# Side-chain swaps in a minibinder against a nucleotidyltransferase

The surface that this binder covers on its target, a nucleotidyltransferase, is made of two helical stretches and the loop that joins them. It mixes nonpolar side chains with basic and acidic ones. The 77-residue minibinder meets it mainly through its first and fourth helices.

Target sequence: MSRDYRLYLEDIQISCRKLLRYAENLDFDLFASDEVFHDAVVYNLVVLGEAAKQVPPHIRKRYPEVQWRKIAGLRDISVHRYFSLDEEIIWDILQNEVRPLLDKLDQIMDEEEND

Starting binder sequence: MTDEELVKKLQKIARYGMKAGEDVDDVLNRIAGQMSPKARKRFIELMEEAKKGASDTEELMWYMIFTIIRVFGEAAQ

A model of the two together, with the target as the first chain:
């Protein structure tokens, strides 16, 4: 497929935007009780992790402000049928980590467009 | 307590312990002490490597959380 790593960065951006949309106007109780929404959130965290794993090492080293290993670790939760992230922890990610990540990716994409 | 319930409990121990500024080794030992001997050995091996690579305590906390899930998943196979 394409070796253009920008597609993987775009996948991260898209998943971030979806996660922010899902989190809009939610409280924890609704998030924890709605199985369909919960699964959609987890799926997008997995997509983030897969995309981060495919970003080449030299790009990851260029942008160390992104927590690449943490993001890639989110993919691993999808392979464990019986064990998942605790709902409070997922909520913390949604509330505190997705927007900052998206902002960093937007800056990276602007820099990469000016090559 | 089911393994599913235990895994979520251990994640909370990692999160609350690390956010409270507790000593890393104390948090690790508290988590590992609730694992079978095989899982404990694996968890400690992975966490000793994670300590070398983590840039701060928040990153190490996430390594703990992911490693808990990984170790129990390996044992369930």
């Amino acid at each position: 497929m394409s070796r253009d790593y920008r597609l993987y960065l775009e996948d991260i951006q898209i998943s971030c935007r979806k996660l922010l949309r899902y989190a809009e106007n939610l409280d924890f109780d609704l998030f924890a009780s709605d199985e369909v929404f919960h699964d959609a959130v987890v799926y997008n965290l997995v997509v983030l992790g897969e995309a981060a794993k495919q970003v080449p090492p030299h790009i990851r080293k260029r942008y160390p402000e992104v927590q690449w290993r943490k993001i890639a670790g989110l993919r691993d939760i999808s392979v464990h049928r019986y064990f998942s992230l605790d709902e409070e922890i997922i909520w913390d990610i949604l509330q505190n980590e997705v927007r900052p990540l998206l902002d960093k990716l937007d800056q990276i994409m602007d820099e990469e467009e000016n090559d | 307590m089911t393994d599913e319930e235990l895994v979520k409990k251990l994640q909370k121990i990692a999160r609350y312990g690390m956010k409270a500024g507790e000593d890393v080794d104390d948090v690790l030992n508290r988590i590992a002490g609730q694992m079978s001997p095989k899982a404990r050995k694996r968890f400690i091996e992975l966490m000793e490597e994670a300590k070398k690579g983590a840039s701060d305590t928040e990153e190490l906390m996430w390594y703990m959380i992911f490693t808990i899930i990984r170790v129990f998943g390996e044992a369930a196979q």

All structures and effects on binding are computed, not measured, and reflect how a structure prediction model rates each interface. Each round applies one or two swaps to the parent, the best design so far, and is judged against it.

## Round 1: Glu4 to Ile and Trp62 to Glu

Swapping binder Glu4 to Ile and Trp62 to Glu sends computed binding sharply down. In the parent, Glu4 only grazes target Tyr82 and Phe83, whereas Trp62, on helix 4, lies against target Lys70, Ile89 and Ile93. The variant has no reliable predicted placement. A carboxylate beside two isoleucines is a plausible cause, although the swaps are not tested separately.

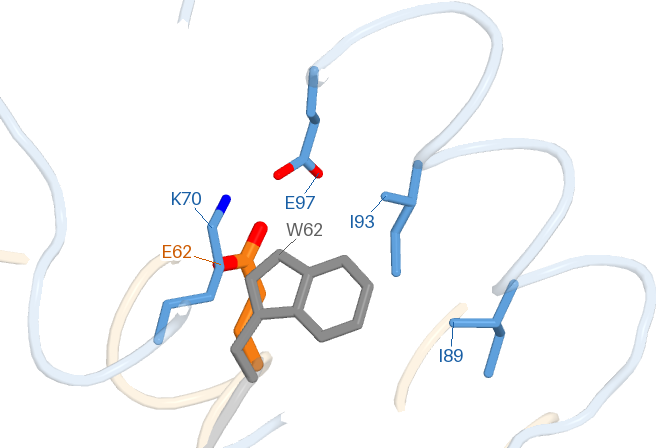
Trp62 to Glu, laid onto the parent's pose, with the old side chain in gray, the new one in orange and target Lys70, Ile89, Ile93 and Glu97 in blue. Each close-up shows one of several predicted models, with close polar atoms joined by dashes; the text follows the consensus of the predictions, so the two can differ.

## Round 2: Phe66 to Trp

With binder Phe66 changed to Trp, the design ranks about the same. Phe66, on helix 4, rests on target Lys70, Gly73 and Leu74. The indole keeps Gly73 and Leu74, reaches target Ile77 and Leu85, and hydrogen-bonds to the Lys70 backbone. The site appears to accept a larger ring without rewarding it, and Phe stays.

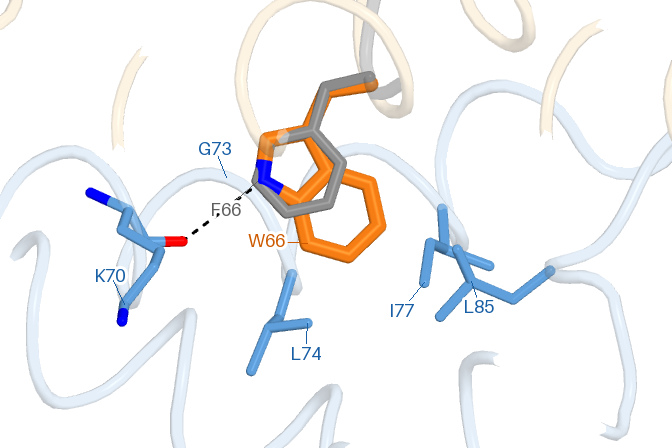
Phe66 to Trp, with target Lys70, Gly73, Leu74, Ile77 and Leu85.

## Round 3: Val7 to Leu

The swap of Val7 to Leu, on binder helix 1, leaves computed binding essentially unchanged. Both side chains lean on target Phe83. Other contacts shift in both directions: binder Ala76 now meets Phe83, for example, while binder Lys12 loses its salt bridge to target Asp86. The extra bulk brings no evident benefit and is not kept.

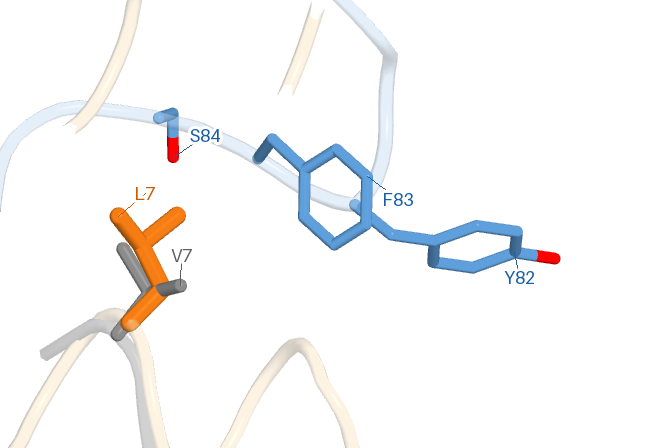
Val7 to Leu, with target Tyr82, Phe83 and Ser84.

## Round 4: Phe72 to Val

Changing binder Phe72 to Val gives a design that ranks lower. In the parent this helix 4 ring meets Phe83 in the target loop, but the variant cannot be positioned with confidence. Valine may be too short to replace the contact between the rings, so the parent stands.

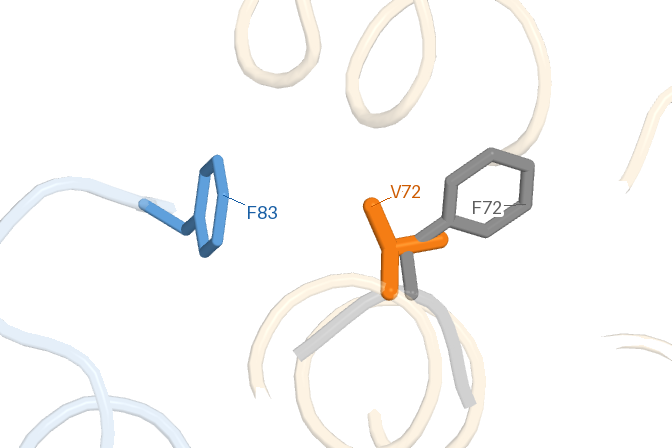
Phe72 to Val, with target Phe83.

## Round 5: Glu59 to Arg

When binder Glu59 is swapped to Arg, the design ranks far worse. The glutamate, on helix 4, forms a salt bridge with target Arg69, and no dependable complex is predicted for the variant. Reversing the charge probably turns attraction into repulsion. Glu59 is retained.

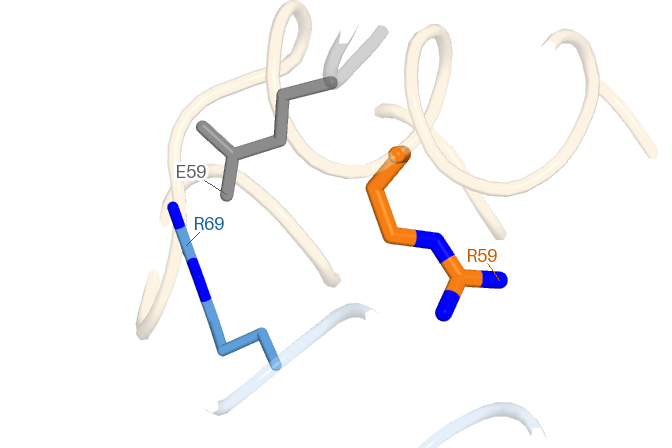
Glu59 to Arg, laid onto the parent's pose, with target Arg69.

## Round 6: Arg15 to Phe

Swapping binder Arg15 to Phe sends computed binding sharply up. The arginine, on helix 1, forms salt bridges with target Glu88 and Asp92 and touches Ile89. Phenylalanine gives up both bridges and lies against Ile89 and Asp92. Exposed salt bridges often contribute little because water competes for the charges, so covering Ile89 with a rigid nonpolar ring may be worth more. This variant becomes the parent.

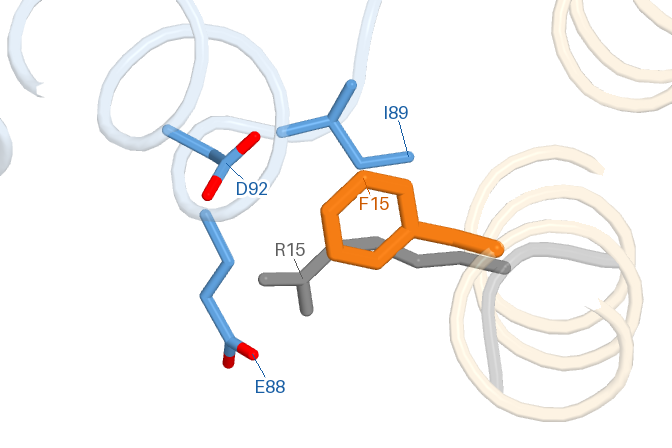
Arg15 to Phe, with target Glu88, Ile89 and Asp92.

## Round 7: Lys12 to Arg and Trp62 to Gln

Together, binder Lys12 to Arg and Trp62 to Gln leave the ranking about level. Arg12 preserves the lysine's salt bridges to target Asp86 and Glu88. Gln62 loses the indole's contacts with target Ile89 and Ile93, but stays against Lys70 and hydrogen-bonds to its backbone. Salt bridges absent from the parent's model also link binder Glu58 and Glu59 to target Lys70 and Arg69, perhaps compensating. Trp62 thus seems replaceable in this setting, though neither swap is kept.

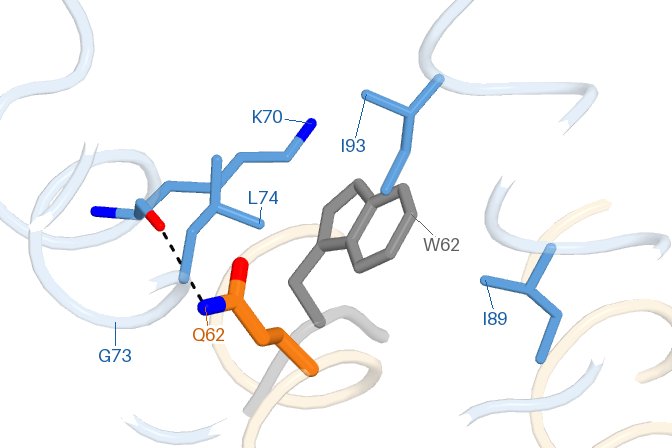
Trp62 to Gln, with target Lys70, Gly73, Leu74, Ile89 and Ile93.

## Round 8: Gln11 to Met

With binder Gln11 changed to Met, computed binding goes down steeply. From helix 1, Gln11 hydrogen-bonds to the backbone of target Ser84 and Asp86 and sits against Leu85. Methionine is similar in size but cannot reproduce the amide's bonds, which likely explains why the variant has no trustworthy placement. The parent keeps Gln11.

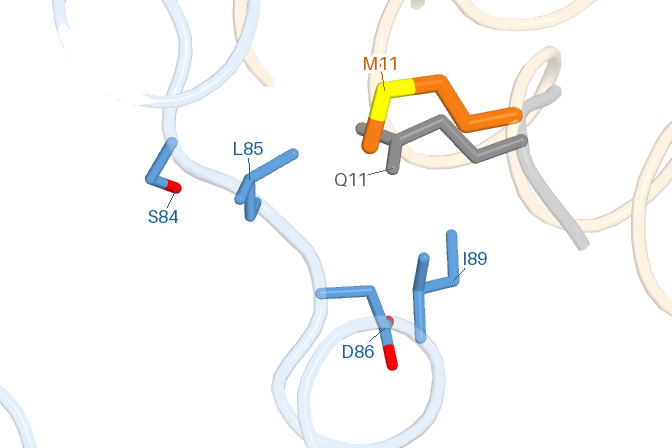
Gln11 to Met, with target Ser84, Leu85, Asp86 and Ile89.

## Round 9: Phe15 to Met

The swap of binder Phe15 to Met ranks worse than the parent. Methionine touches the same target residues, Ile89 and Asp92, and binder Lys19 gains a salt bridge to Asp92, so the contacts alone do not explain the drop. A flexible chain may cover this patch less well than a flat ring. Phe15 remains.

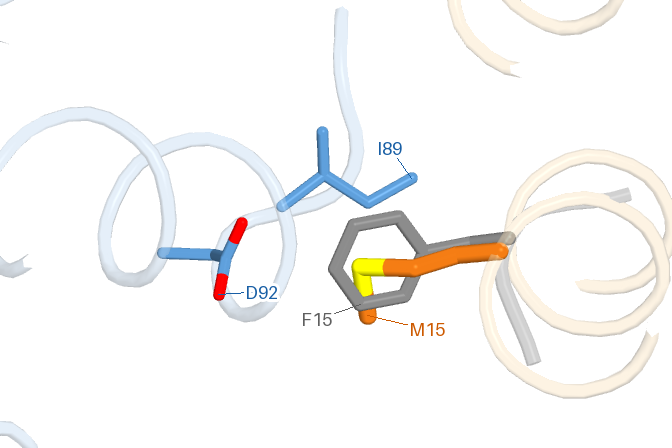
Phe15 to Met, with target Ile89 and Asp92.

## Round 10: Tyr63 to Asp

Changing binder Tyr63 to Asp gives a design that ranks higher. The tyrosine, on helix 4, lies along target Arg69 and hydrogen-bonds to it. Aspartate forms a salt bridge instead, and binder Glu59, one helical turn away, now rests against the same arginine. A second negative charge appears to suit Arg69 better than a neutral ring does. Asp63 is carried forward.

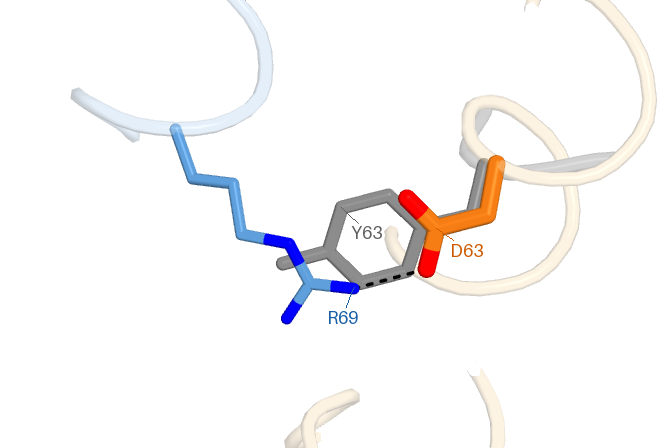
Tyr63 to Asp, with target Arg69.

## Round 11: Val7 to Ser and Glu58 to Lys

When binder Val7 goes to Ser and Glu58 to Lys, computed binding goes up. Ser7 still touches target Phe83. On helix 4, Glu58 sits near the like charge of target Glu97, whereas Lys58 forms a salt bridge with it. Binder Ile69 also gains contact with target Ser84. The charge reversal is the likelier cause, but it is not isolated, and both swaps enter the parent.

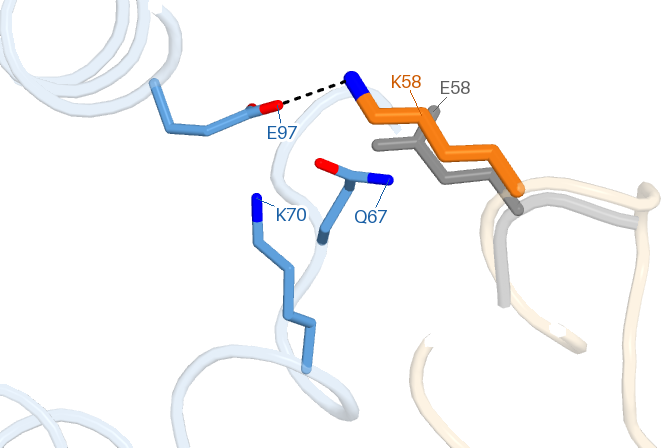
Glu58 to Lys, with target Gln67, Lys70 and Glu97.

## Round 12: Phe66 to Leu

With binder Phe66 swapped to Leu, the design ranks far lower. The ring in this parent spans target Lys70, Gly73, Leu74 and Ile77, while leucine reaches only Gly73. Glycine leaves a hollow on a helix surface, and filling this one seems to take a side chain as large as Phe or Trp. The parent is unchanged.

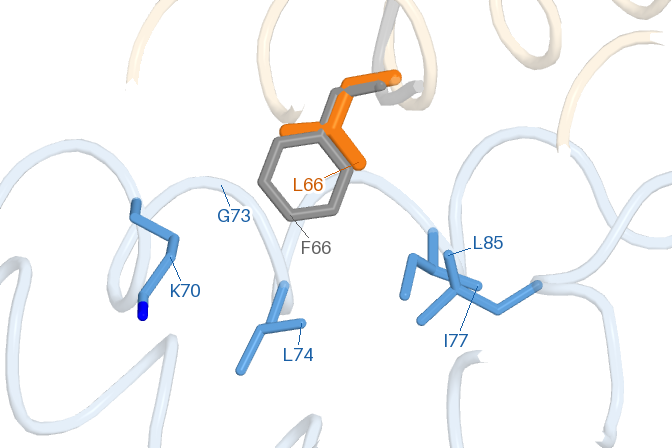
Phe66 to Leu, with target Lys70, Gly73, Leu74, Ile77 and Leu85.

## Round 13: Lys58 to Gln and Glu74 to Ser

Pairing binder Lys58 to Gln with Glu74 to Ser brings computed binding down. Gln58 loses the salt bridge to target Glu97 and only brushes that residue and Gln67. Binder position 74 hardly reaches target His80 in either form, and binder Ile69 loses contact with target Ser84. The result fits a useful positive charge at 58, although Ser74 may contribute to the drop. Neither swap is kept.

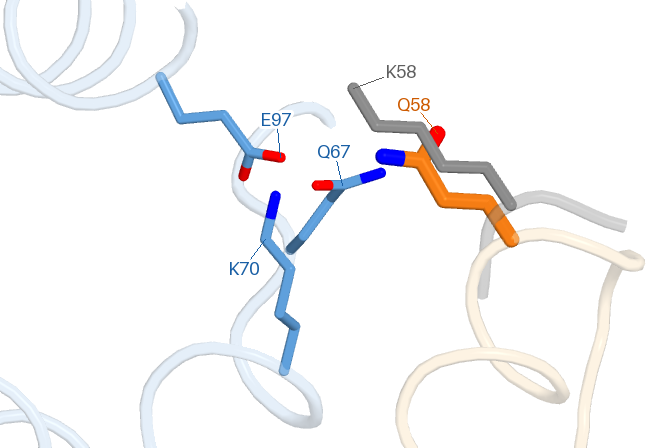
Lys58 to Gln, with target Gln67, Lys70 and Glu97.

## Round 14: Glu59 to Lys

The design with binder Glu59 changed to Lys ranks lower. Lysine forfeits the salt bridge to target Arg69 and merely skims Gln67. The backbone hydrogen bond from binder Gly53 to Arg69 disappears too, as does the contact of binder Ile69 with target Ile77. As in round 5, a positive charge seems poorly suited to this spot, and Glu59 stays.

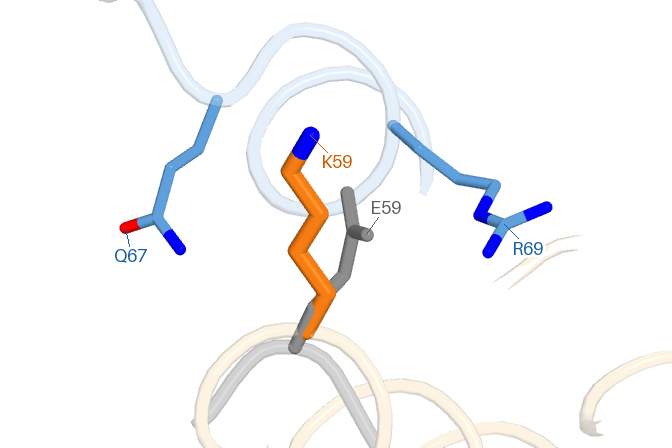
Glu59 to Lys, with target Gln67 and Arg69.

## Round 15: Phe15 to Tyr

On swapping binder Phe15 to Tyr, computed binding goes down. The ring still covers target Ile89 and Asp92, and its hydroxyl adds a hydrogen bond to Asp92. However, binder Ile65 parts from target Ile89, and binder Ile69 from target Ile77. Accommodating the hydroxyl may cost more in helix 4 packing than the new bond returns, so Phe15 is retained.

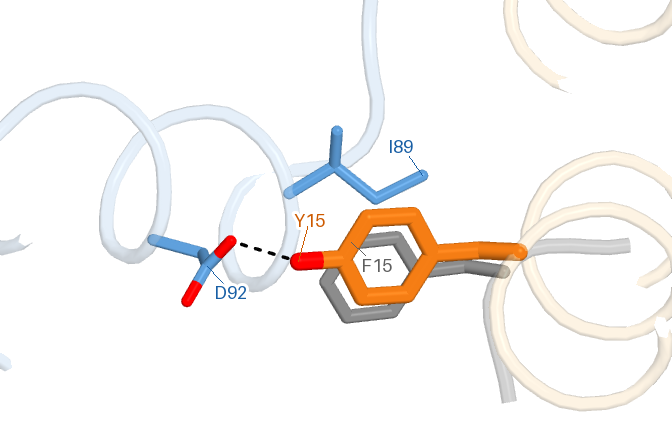
Phe15 to Tyr, with target Ile89 and Asp92.

## Round 16: Tyr16 to Glu and Phe66 to Glu

The combination of binder Tyr16 to Glu and Phe66 to Glu ranks far worse. On helix 1, a hydrogen bond from Tyr16 to target Glu88 gives way to neighboring like charges. Glu66 keeps only Ile77 among the ring's target partners and lies near target Asp76, another negative charge. Binder Lys12 also loses its salt bridge to Glu88. Repulsion and lost packing probably both matter, but the share of each swap is unknown, and both are dropped.

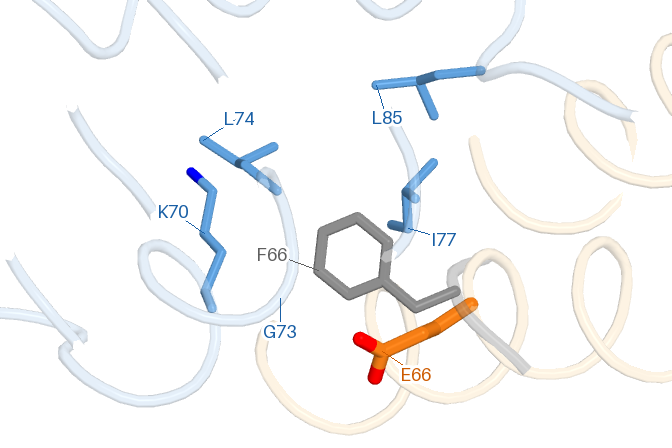
Phe66 to Glu, with target Lys70, Gly73, Leu74, Ile77 and Leu85.

## The final design and what the predictions favor

The best design overall comes from round 11. It carries Val7 to Ser, Arg15 to Phe, Glu58 to Lys and Tyr63 to Asp, ranks far higher than the start, and has a confidently predicted interface.

Final binder sequence: MTDEELSKKLQKIAFYGMKAGEDVDDVLNRIAGQMSPKARKRFIELMEEAKKGASDTKELMWDMIFTIIRVFGEAAQ

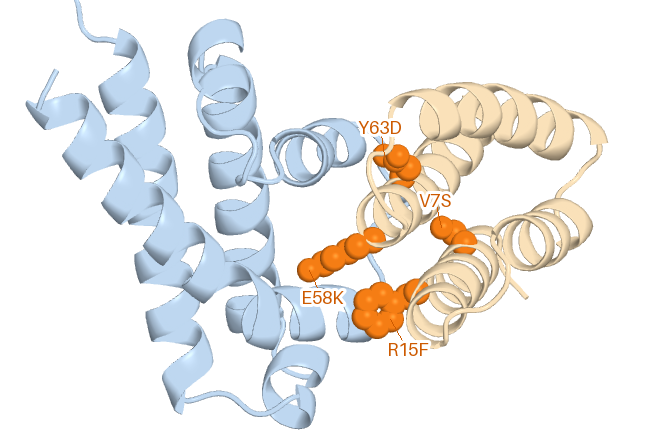
The whole final complex, with the target in pale blue, the binder in pale orange and the side chains that differ from the start as orange spheres.

On binder helix 1, the predictions favor glutamine at 11, whose amide bonds to the target's loop backbone, and phenylalanine at 15 over target Ile89, in preference to Arg, Met or Tyr. On helix 4, they favor a large aromatic ring at 66 over target Gly73, and Phe rather than Val at 72 against target Phe83. Binder Ile69 also contacts the loop broadly but is never varied. Positions 7 and 62 appear more tolerant, though an acid at 62 is suspect.

The preferred charges follow their local partners: acids at binder positions 59 and 63 for target Arg69 and, on the evidence of paired swaps, lysine at 58 for target Glu97. The predictions argue against a positive charge at 59, loss of the amide at 11, smaller side chains at 66 and 72, and probably acids facing target Asp76 or Glu88. They also give no reason to add a hydrogen bond at the expense of nonpolar packing.